# Side-chain swaps in a minibinder for uridine/cytidine kinase

The target is uridine/cytidine kinase from Roseibium alexandrii.

Target sequence: MLVLITGASCSGKTSFARNLSAVQPYQLDLYDGVETLLPELETRHPDAEGSVVIEGLLSGSVSASRELIERCDCVIVLQTPITIRLLRSLRRDGISGWIRFIRNEFAWSRYCAPLLKPSETTVPIRHVSWQPERVGPA

Starting binder: ERYREISEAEARRRIAEARREGRPLFIVRDVNGNLIIFIPEKDVTHPVFDIIYEDDGKVYYIPPRRQ

Modelled complex:
């Protein structure tokens, strides 16, 4: 099973993904676009067995992002209020958090969110109001 | 098949079986109040889990892939 956990910046993607998986989830921000992740998924996780959790913002080519979505069995979109997401960004990054937050909001609204419209895929897409916080040492 | 509709009775049976097996539950709600239940394996290094979710008054099951 392949599950994508996505959402706008500071929505809690990493914390949510780690609640699902004892093994480290794949973090899209560690890859140079989705197209660099796809070969690793094919090599390490052929269609045969187990579950894979991927979290992050989609990036890179539209076709690669579309391919990743279509490989998923379920896509979770975290619907965390913008005020909470901004506060998290400021707590994490201080004042520079404003610049990174605005940049990532632009990427979310212009690139990621349009790919996740129900008309674009038959994959179950669930918009989750739950906001699981990472609990534990920073 | 990606997913299938199941009865509420089957959903409850699968949840009860998972609990008897010591599998944890991770439960969230979507924006419409529908439940989404992830049922991971208890003791595996690679997660193998089932998903049970509600949508529009129906219950669905997503099994682990097998090949």
């Amino acid at each position: 099973m392949l599950v994508l956990i996505t959402g706008a910046s500071c929505s809690g993607k990493t914390s949510f993904a780690r609640n699902l998986s004892a093994v480290q989830p794949y973090q899209l921000d560690l890859y140079d676009g989705v197209e660099t992740l796809l070969p690793e998924l094919e090599t390490r996780h052929p269609d045969a067995e187990g579950s894979v959790v991927i979290e992050g913002l989609l990036s890179g080519s539209v076709s690669a992002s579309r391919e990743l979505i279509e490989r998923c069995d379920c896509v979770i979109v975290l619907q965390t209020p913008i005020t909470i997401r901004l506060l998290r960004s400021l707590r994490r990054d201080g004042i520079s958090g404003w610049i990174r937050f605005i940049r990532n909001e632009f990427a979310w609204s212009r690139y990621c969110a349009p790919l996740l419209k129900p008309s674009e895929t038959t994959v179950p897409i669930r918009h989750v109001s739950w906001q699981p916080e990472r609990v534990g040492p920073a | 098949e990606r997913y299938r509709e199941i009865s509420e009775a089957e959903a409850r049976r699968r949840i009860a079986e998972a609990r008897r097996e010591g599998r944890p539950l991770f439960i969230v709600r979507d924006v419409n109040g529908n439940l989404i239940i992830f049922i991971p394996e208890k003791d595996v290094t690679h997660p193998v889990f089932d998903i049970i979710y509600e949508d529009d008054g129906k219950v669905y099951y997503i099994p682990p892939r097998r090949q």

All structures and binding effects described here are computed predictions, not laboratory measurements.

## The binder's strands and connecting loops

Problem: The first round swaps two binder residues, V44P and E54R. Loop residue V44 grazes target A22, while E54, on strand 3, has no steady contact. Should these swaps go into affinity maturation?

Solution: Yes; predicted binding improves. P44 brushes target A22 and V23, R54 brushes target R126, and binder P47 gains a backbone hydrogen bond to target S51. Proline may steady the loop, though neither swap can claim the credit alone. This variant becomes the parent, the best design so far, which only an improvement replaces.

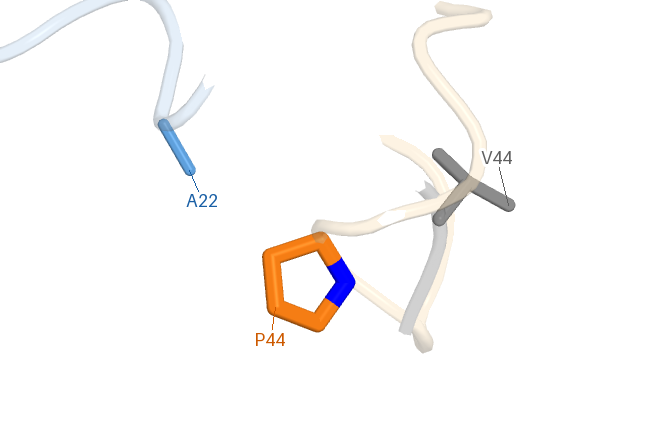
V44P beside target A22, with the old side chain gray, the new one orange and the target blue. Throughout, dashed lines are the polar contacts of just the one model drawn; the text goes by what most predictions agree on, which may be fewer bonds.

Problem: On strand 1, V28 rests against target F16, V128 and W130; on strand 2, I36 meets target R126. Good or bad for binding: V28I with I36E?

Solution: Very bad, by prediction. I28 trades target W130 for P132, E36 makes no lasting contact, and binder F26 loses target F16. New backbone bonds to target E133 and V135 suggest that strand 1 settles differently, without benefit.

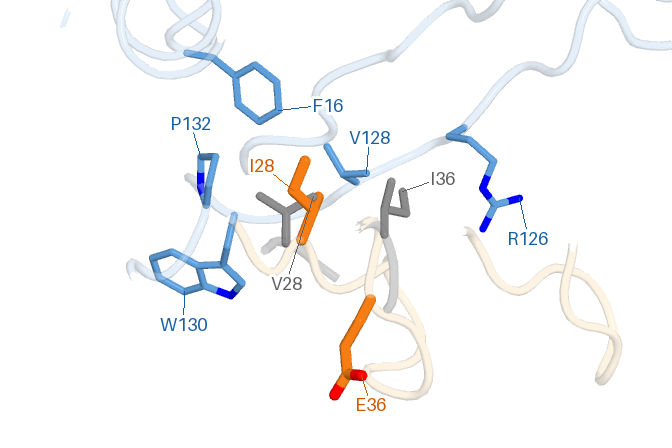
V28I and I36E with target F16, R126, V128, W130 and P132.

Problem: In the binder's loops, R2 hydrogen-bonds to the backbone of target E70 and C72 and touches V123 and P124, while V31 contacts target Q79 and pairs backbones with H127. Does the R2K, V31I variant hold on as well as the parent?

Solution: No, it is predicted to hold far less well, with no reliable placement. Lysine's poorer hydrogen bonding or isoleucine's added bulk could be responsible.

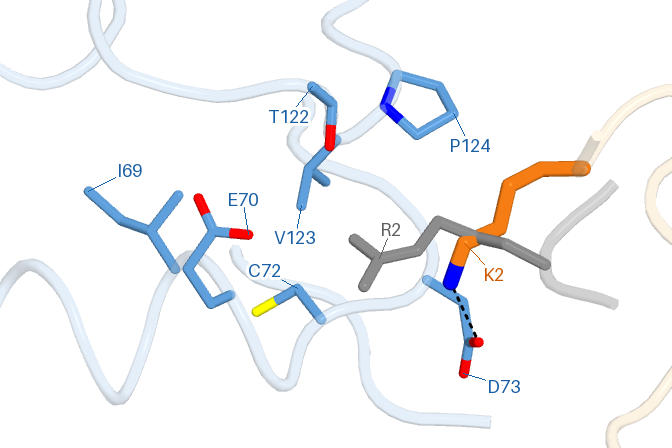
R2K with target E70, C72, V123 and P124.

Problem: Loop residue R65 touches target A48, hydrogen-bonds to the backbone of target R71 and forms a salt bridge with target D73. Does R65F raise binding?

Solution: It doesn't; modelled binding drops sharply, and the binder's position becomes uncertain. A rigid ring probably suits this polar patch poorly.

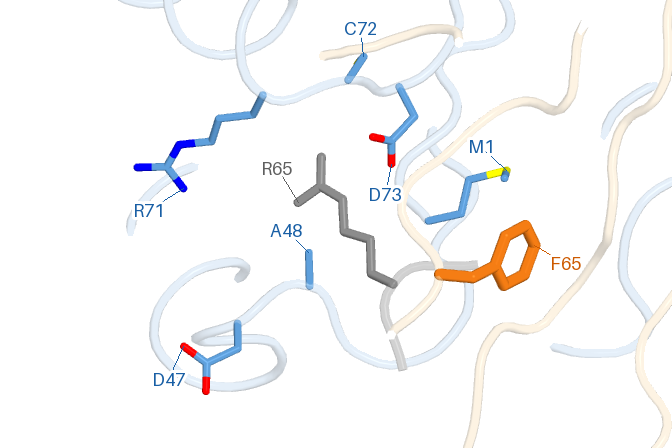
R65F, laid onto the parent's pose, with target A48, R71 and D73.

Problem: Loop residue V48 only skims target G50 and S51. Is binding preserved in the V48L variant?

Solution: No, it is predicted to be greatly reduced. L48 still skims target S51, and binder R2 loses target V123. These small changes do not explain the drop.

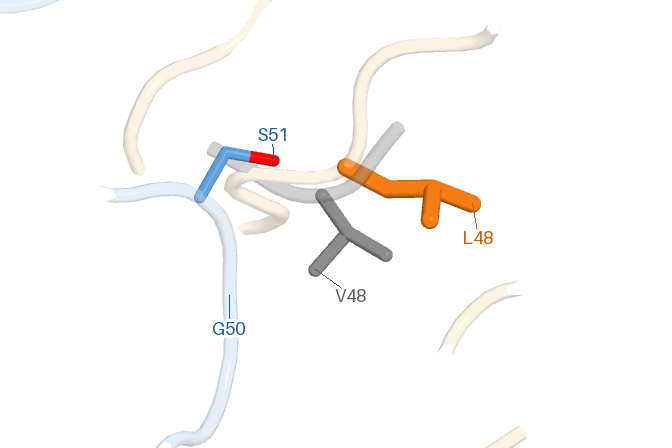
V48L with target G50 and S51.

## The hydrophobic patch at target F16 and L20

Problem: P40, on binder strand 2, has no steady partner on the target. Is P40F harmful or helpful to the complex?

Solution: Helpful in the model, so F40 joins the parent. Both F40 and binder F49 now reach target L20, although binder P47 loses its backbone pairing with target S51. The ring likely extends the hydrophobic cluster over that leucine.

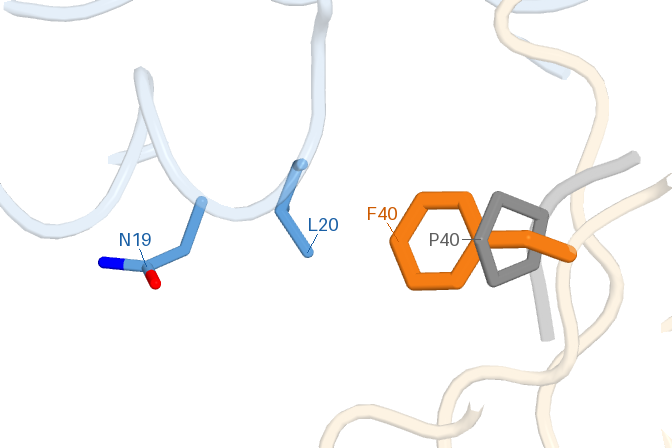
P40F with target N19 and L20.

Problem: F26, on strand 1, covers target F16, N19 and L20, while V31 sits against target Q79 and H127. Should F26Q and V31G go forward?

Solution: No; they badly undermine predicted binding, and no convincing complex emerges. Both remove nonpolar surface and glycine may loosen the loop, but their effects cannot be separated.

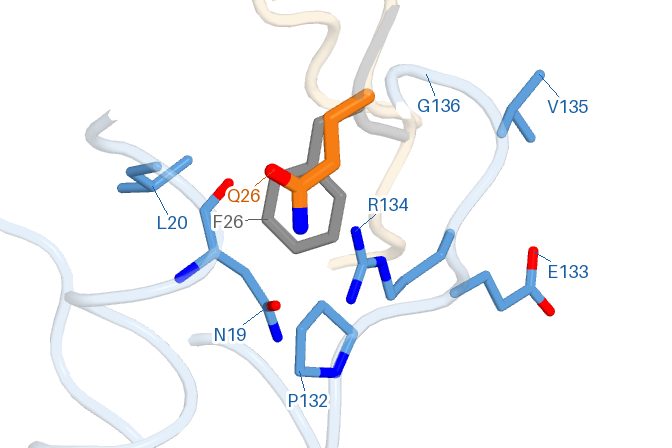
F26Q with target N19, L20 and P132 through G136.

Problem: V28 nestles among target F16, V128 and W130, and F49, on strand 3, spans target M1, V3, L20, S51 and V53. Good or bad for binding: V28F with F49V?

Solution: Bad, by a wide computed margin, and the binder cannot be placed with confidence. F28 may crowd its site, V49 may leave a hollow, or both.

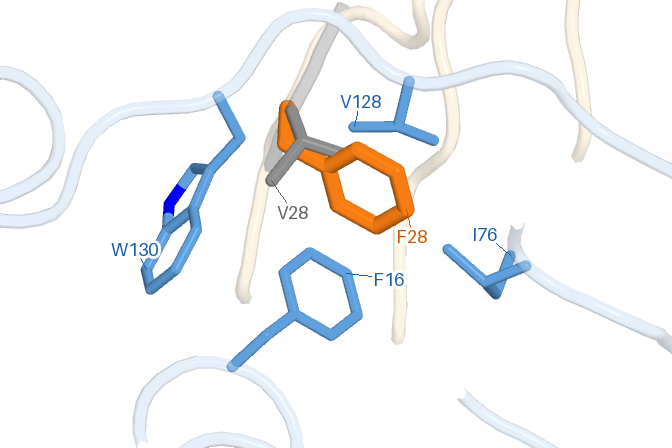
V28F, laid onto the parent's pose, with target F16, I76, V128 and W130.

## Around target R126

Problem: Binder E1 has no steady contact, while D30, on strand 1, forms a salt bridge with target R126. Does the E1M, D30Q variant hold on as well as before?

Solution: Yes, and it is expected to hold better, so both swaps enter the parent. The binder's new M1 stays unengaged, and Q30 hydrogen-bonds to target R126. A neutral partner apparently suffices there, though this round does not isolate D30Q.

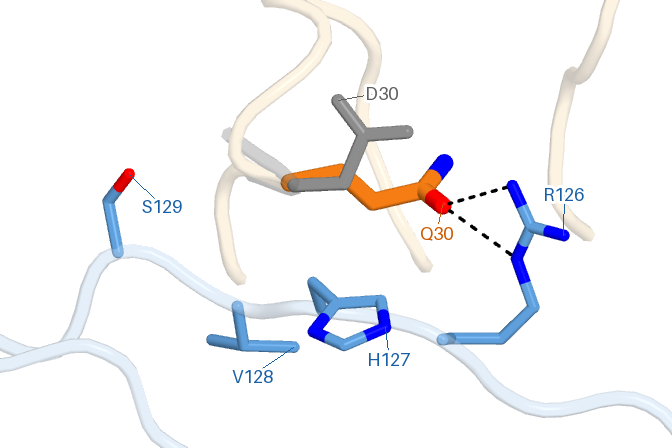
D30Q with target R126 through S129.

Problem: I36 leans on target R126, and D50, on strand 3, grazes target M1. Does I36S with D50E raise binding?

Solution: It doesn't; predicted binding falls steeply, leaving no dependable pose. As with I36E, a polar replacement may forfeit packing against the arginine, but each came with a second swap.

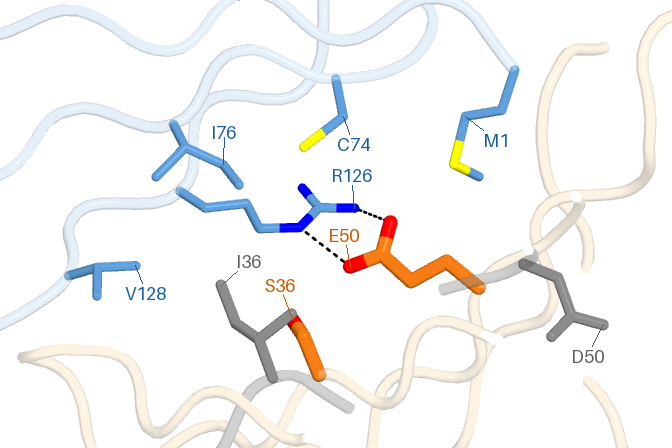
I36S and D50E with target M1, C74, I76 and R126.

Problem: Y53, on strand 3, lies against target P124 and R126. Is binding preserved with Y53W?

Solution: No, it is much reduced in the model. The binder shifts, W53 only brushes target G136, binder V28 loses target W130, and binder I51 and I62 lose target C74. The larger ring probably cannot fit where tyrosine does.

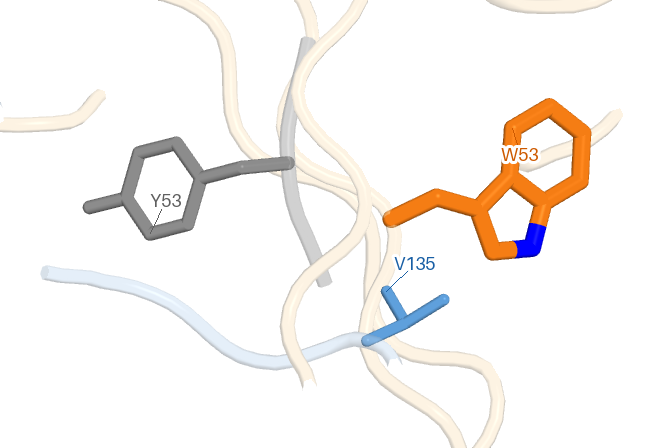
Y53W near target V135, with the parent laid onto the new pose.

## Target M1, C74 and the surrounding surface

Problem: I51, on strand 3, contacts target M1 and C74. Is I51A harmful or helpful?

Solution: Harmful, the prediction says. A51 scarcely reaches target M1, and binder F38 loses target F16. Alanine seems too small to fill this nonpolar site.

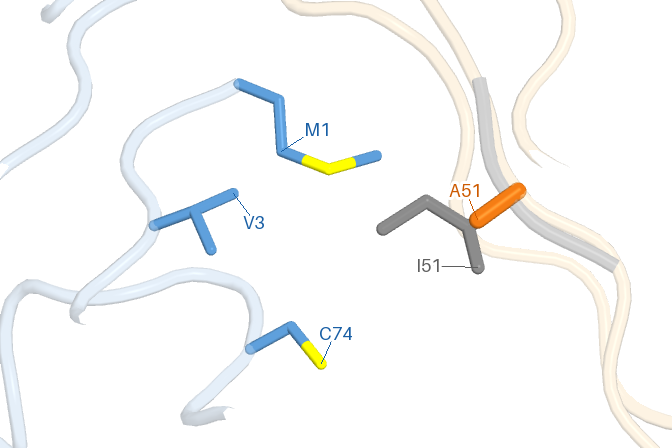
I51A with target M1, V3 and C74.

Problem: In the current parent, R2 forms a salt bridge with target D73, and loop residue R66 has no steady partner. Do R2V and R66Y belong in affinity maturation?

Solution: No; computed binding weakens. V2 makes no lasting contact, and Y66 merely grazes target E49. The lost salt bridge is a plausible but unproven cause.

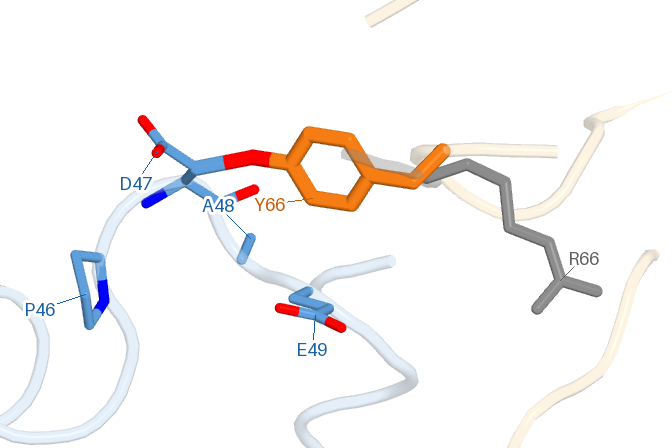
R66Y with target P46 through E49.

Problem: Binder F40 rests on target L20. Good or bad for binding: F40L?

Solution: Very bad in the prediction, which finds no trustworthy pose. The aromatic shape may matter more than hydrophobicity alone, though the contacts do not explain why the original proline is tolerated and leucine is not.

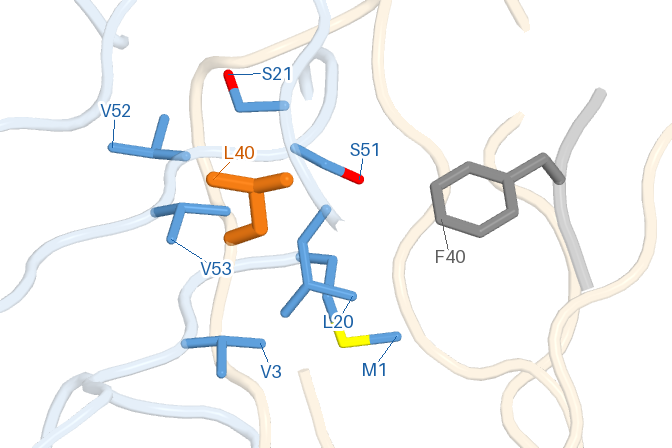
F40L, laid onto the parent's pose, with target V3, L20, S21 and V53.

Problem: Binder R65 still engages target A48, R71 and D73. Does the R65M variant hold on as well as the parent?

Solution: Yes, about as well by prediction, so the parent keeps R65. M65 only brushes target D47, but binder R2 gains packing against target D73, and binder P47 and P64 gain backbone bonds to target S51 and M1. Set beside R65F, this suggests that a flexible chain matters more than the salt bridge.

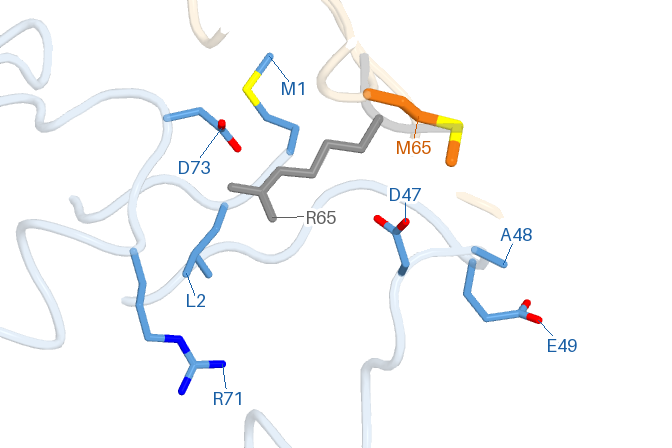
R65M with target M1, D47, R71 and D73.

Problem: Binder I51 sits against target M1 and C74. Does I51W raise binding?

Solution: It doesn't; it greatly lowers predicted binding. W51 keeps both partners and adds target I76, and more contacts appear elsewhere, so the contacts alone do not explain the loss. Together with I51A, it suggests a site suited to a medium-sized side chain.

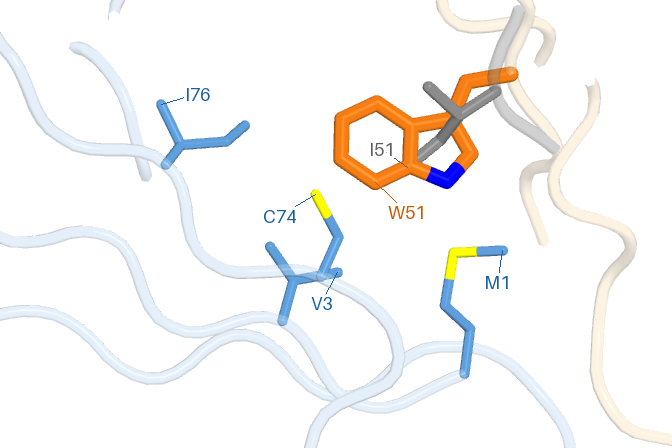
I51W with target M1, V3, C74 and I76.

Problem: Binder F26 covers target F16, N19, L20 and W130, and binder I51 meets target M1 and C74. Is binding preserved with F26D and I51T?

Solution: No, modelled binding is far weaker, with no credible placement. Both swaps bring polar groups to largely nonpolar surfaces, and either could be costly.

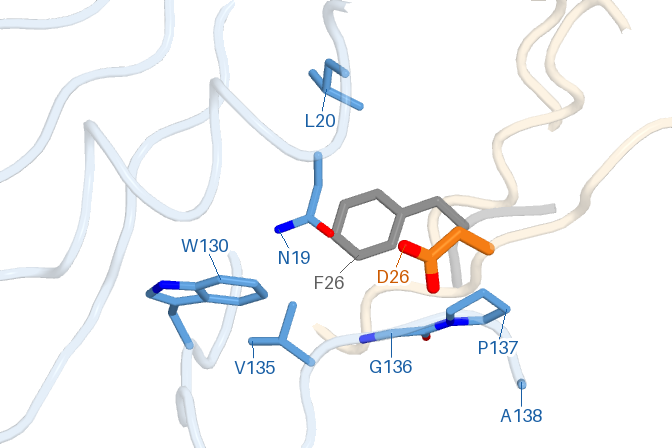
F26D, laid onto the parent's pose, with target N19, L20 and W130.

## What the target wants from a binder

The best design carries V44P, E54R, P40F, E1M and D30Q. It is predicted to bind far better than the start, through a confidently modelled interface.

Final binder: MRYREISEAEARRRIAEARREGRPLFIVRQVNGNLIIFIFEKDPTHPVFDIIYRDDGKVYYIPPRRQ

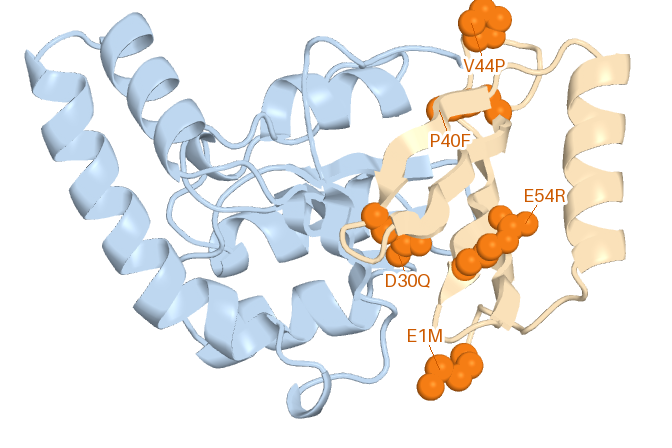
The final complex, with the target pale blue, the binder pale orange and the side chains that differ from the start as orange spheres.

The predictions favor a hydrophobic sheet face, with binder F26, V28, F38, F40 and F49 covering the target around V3, F16, L20 and W130. Phenylalanine at binder position 40 is the only gain traced to a single swap. Position 51 does best with a medium nonpolar chain against target M1 and C74.

Around target R126, the favored binder has I36 and Y53 for packing, Q30 for a hydrogen bond and D55 for a salt bridge, while its R29 and V31 pair backbones with target S129 and H127. Binder position 65 accepts flexible arginine or methionine.

The predictions disfavor tryptophan at binder positions 51 and 53, alanine at 51, phenylalanine at 65, and leucine at 40 or 48. Paired swaps also argue, less firmly, against polar residues at 26 and 36 and against replacing binder R2, V28 or V31.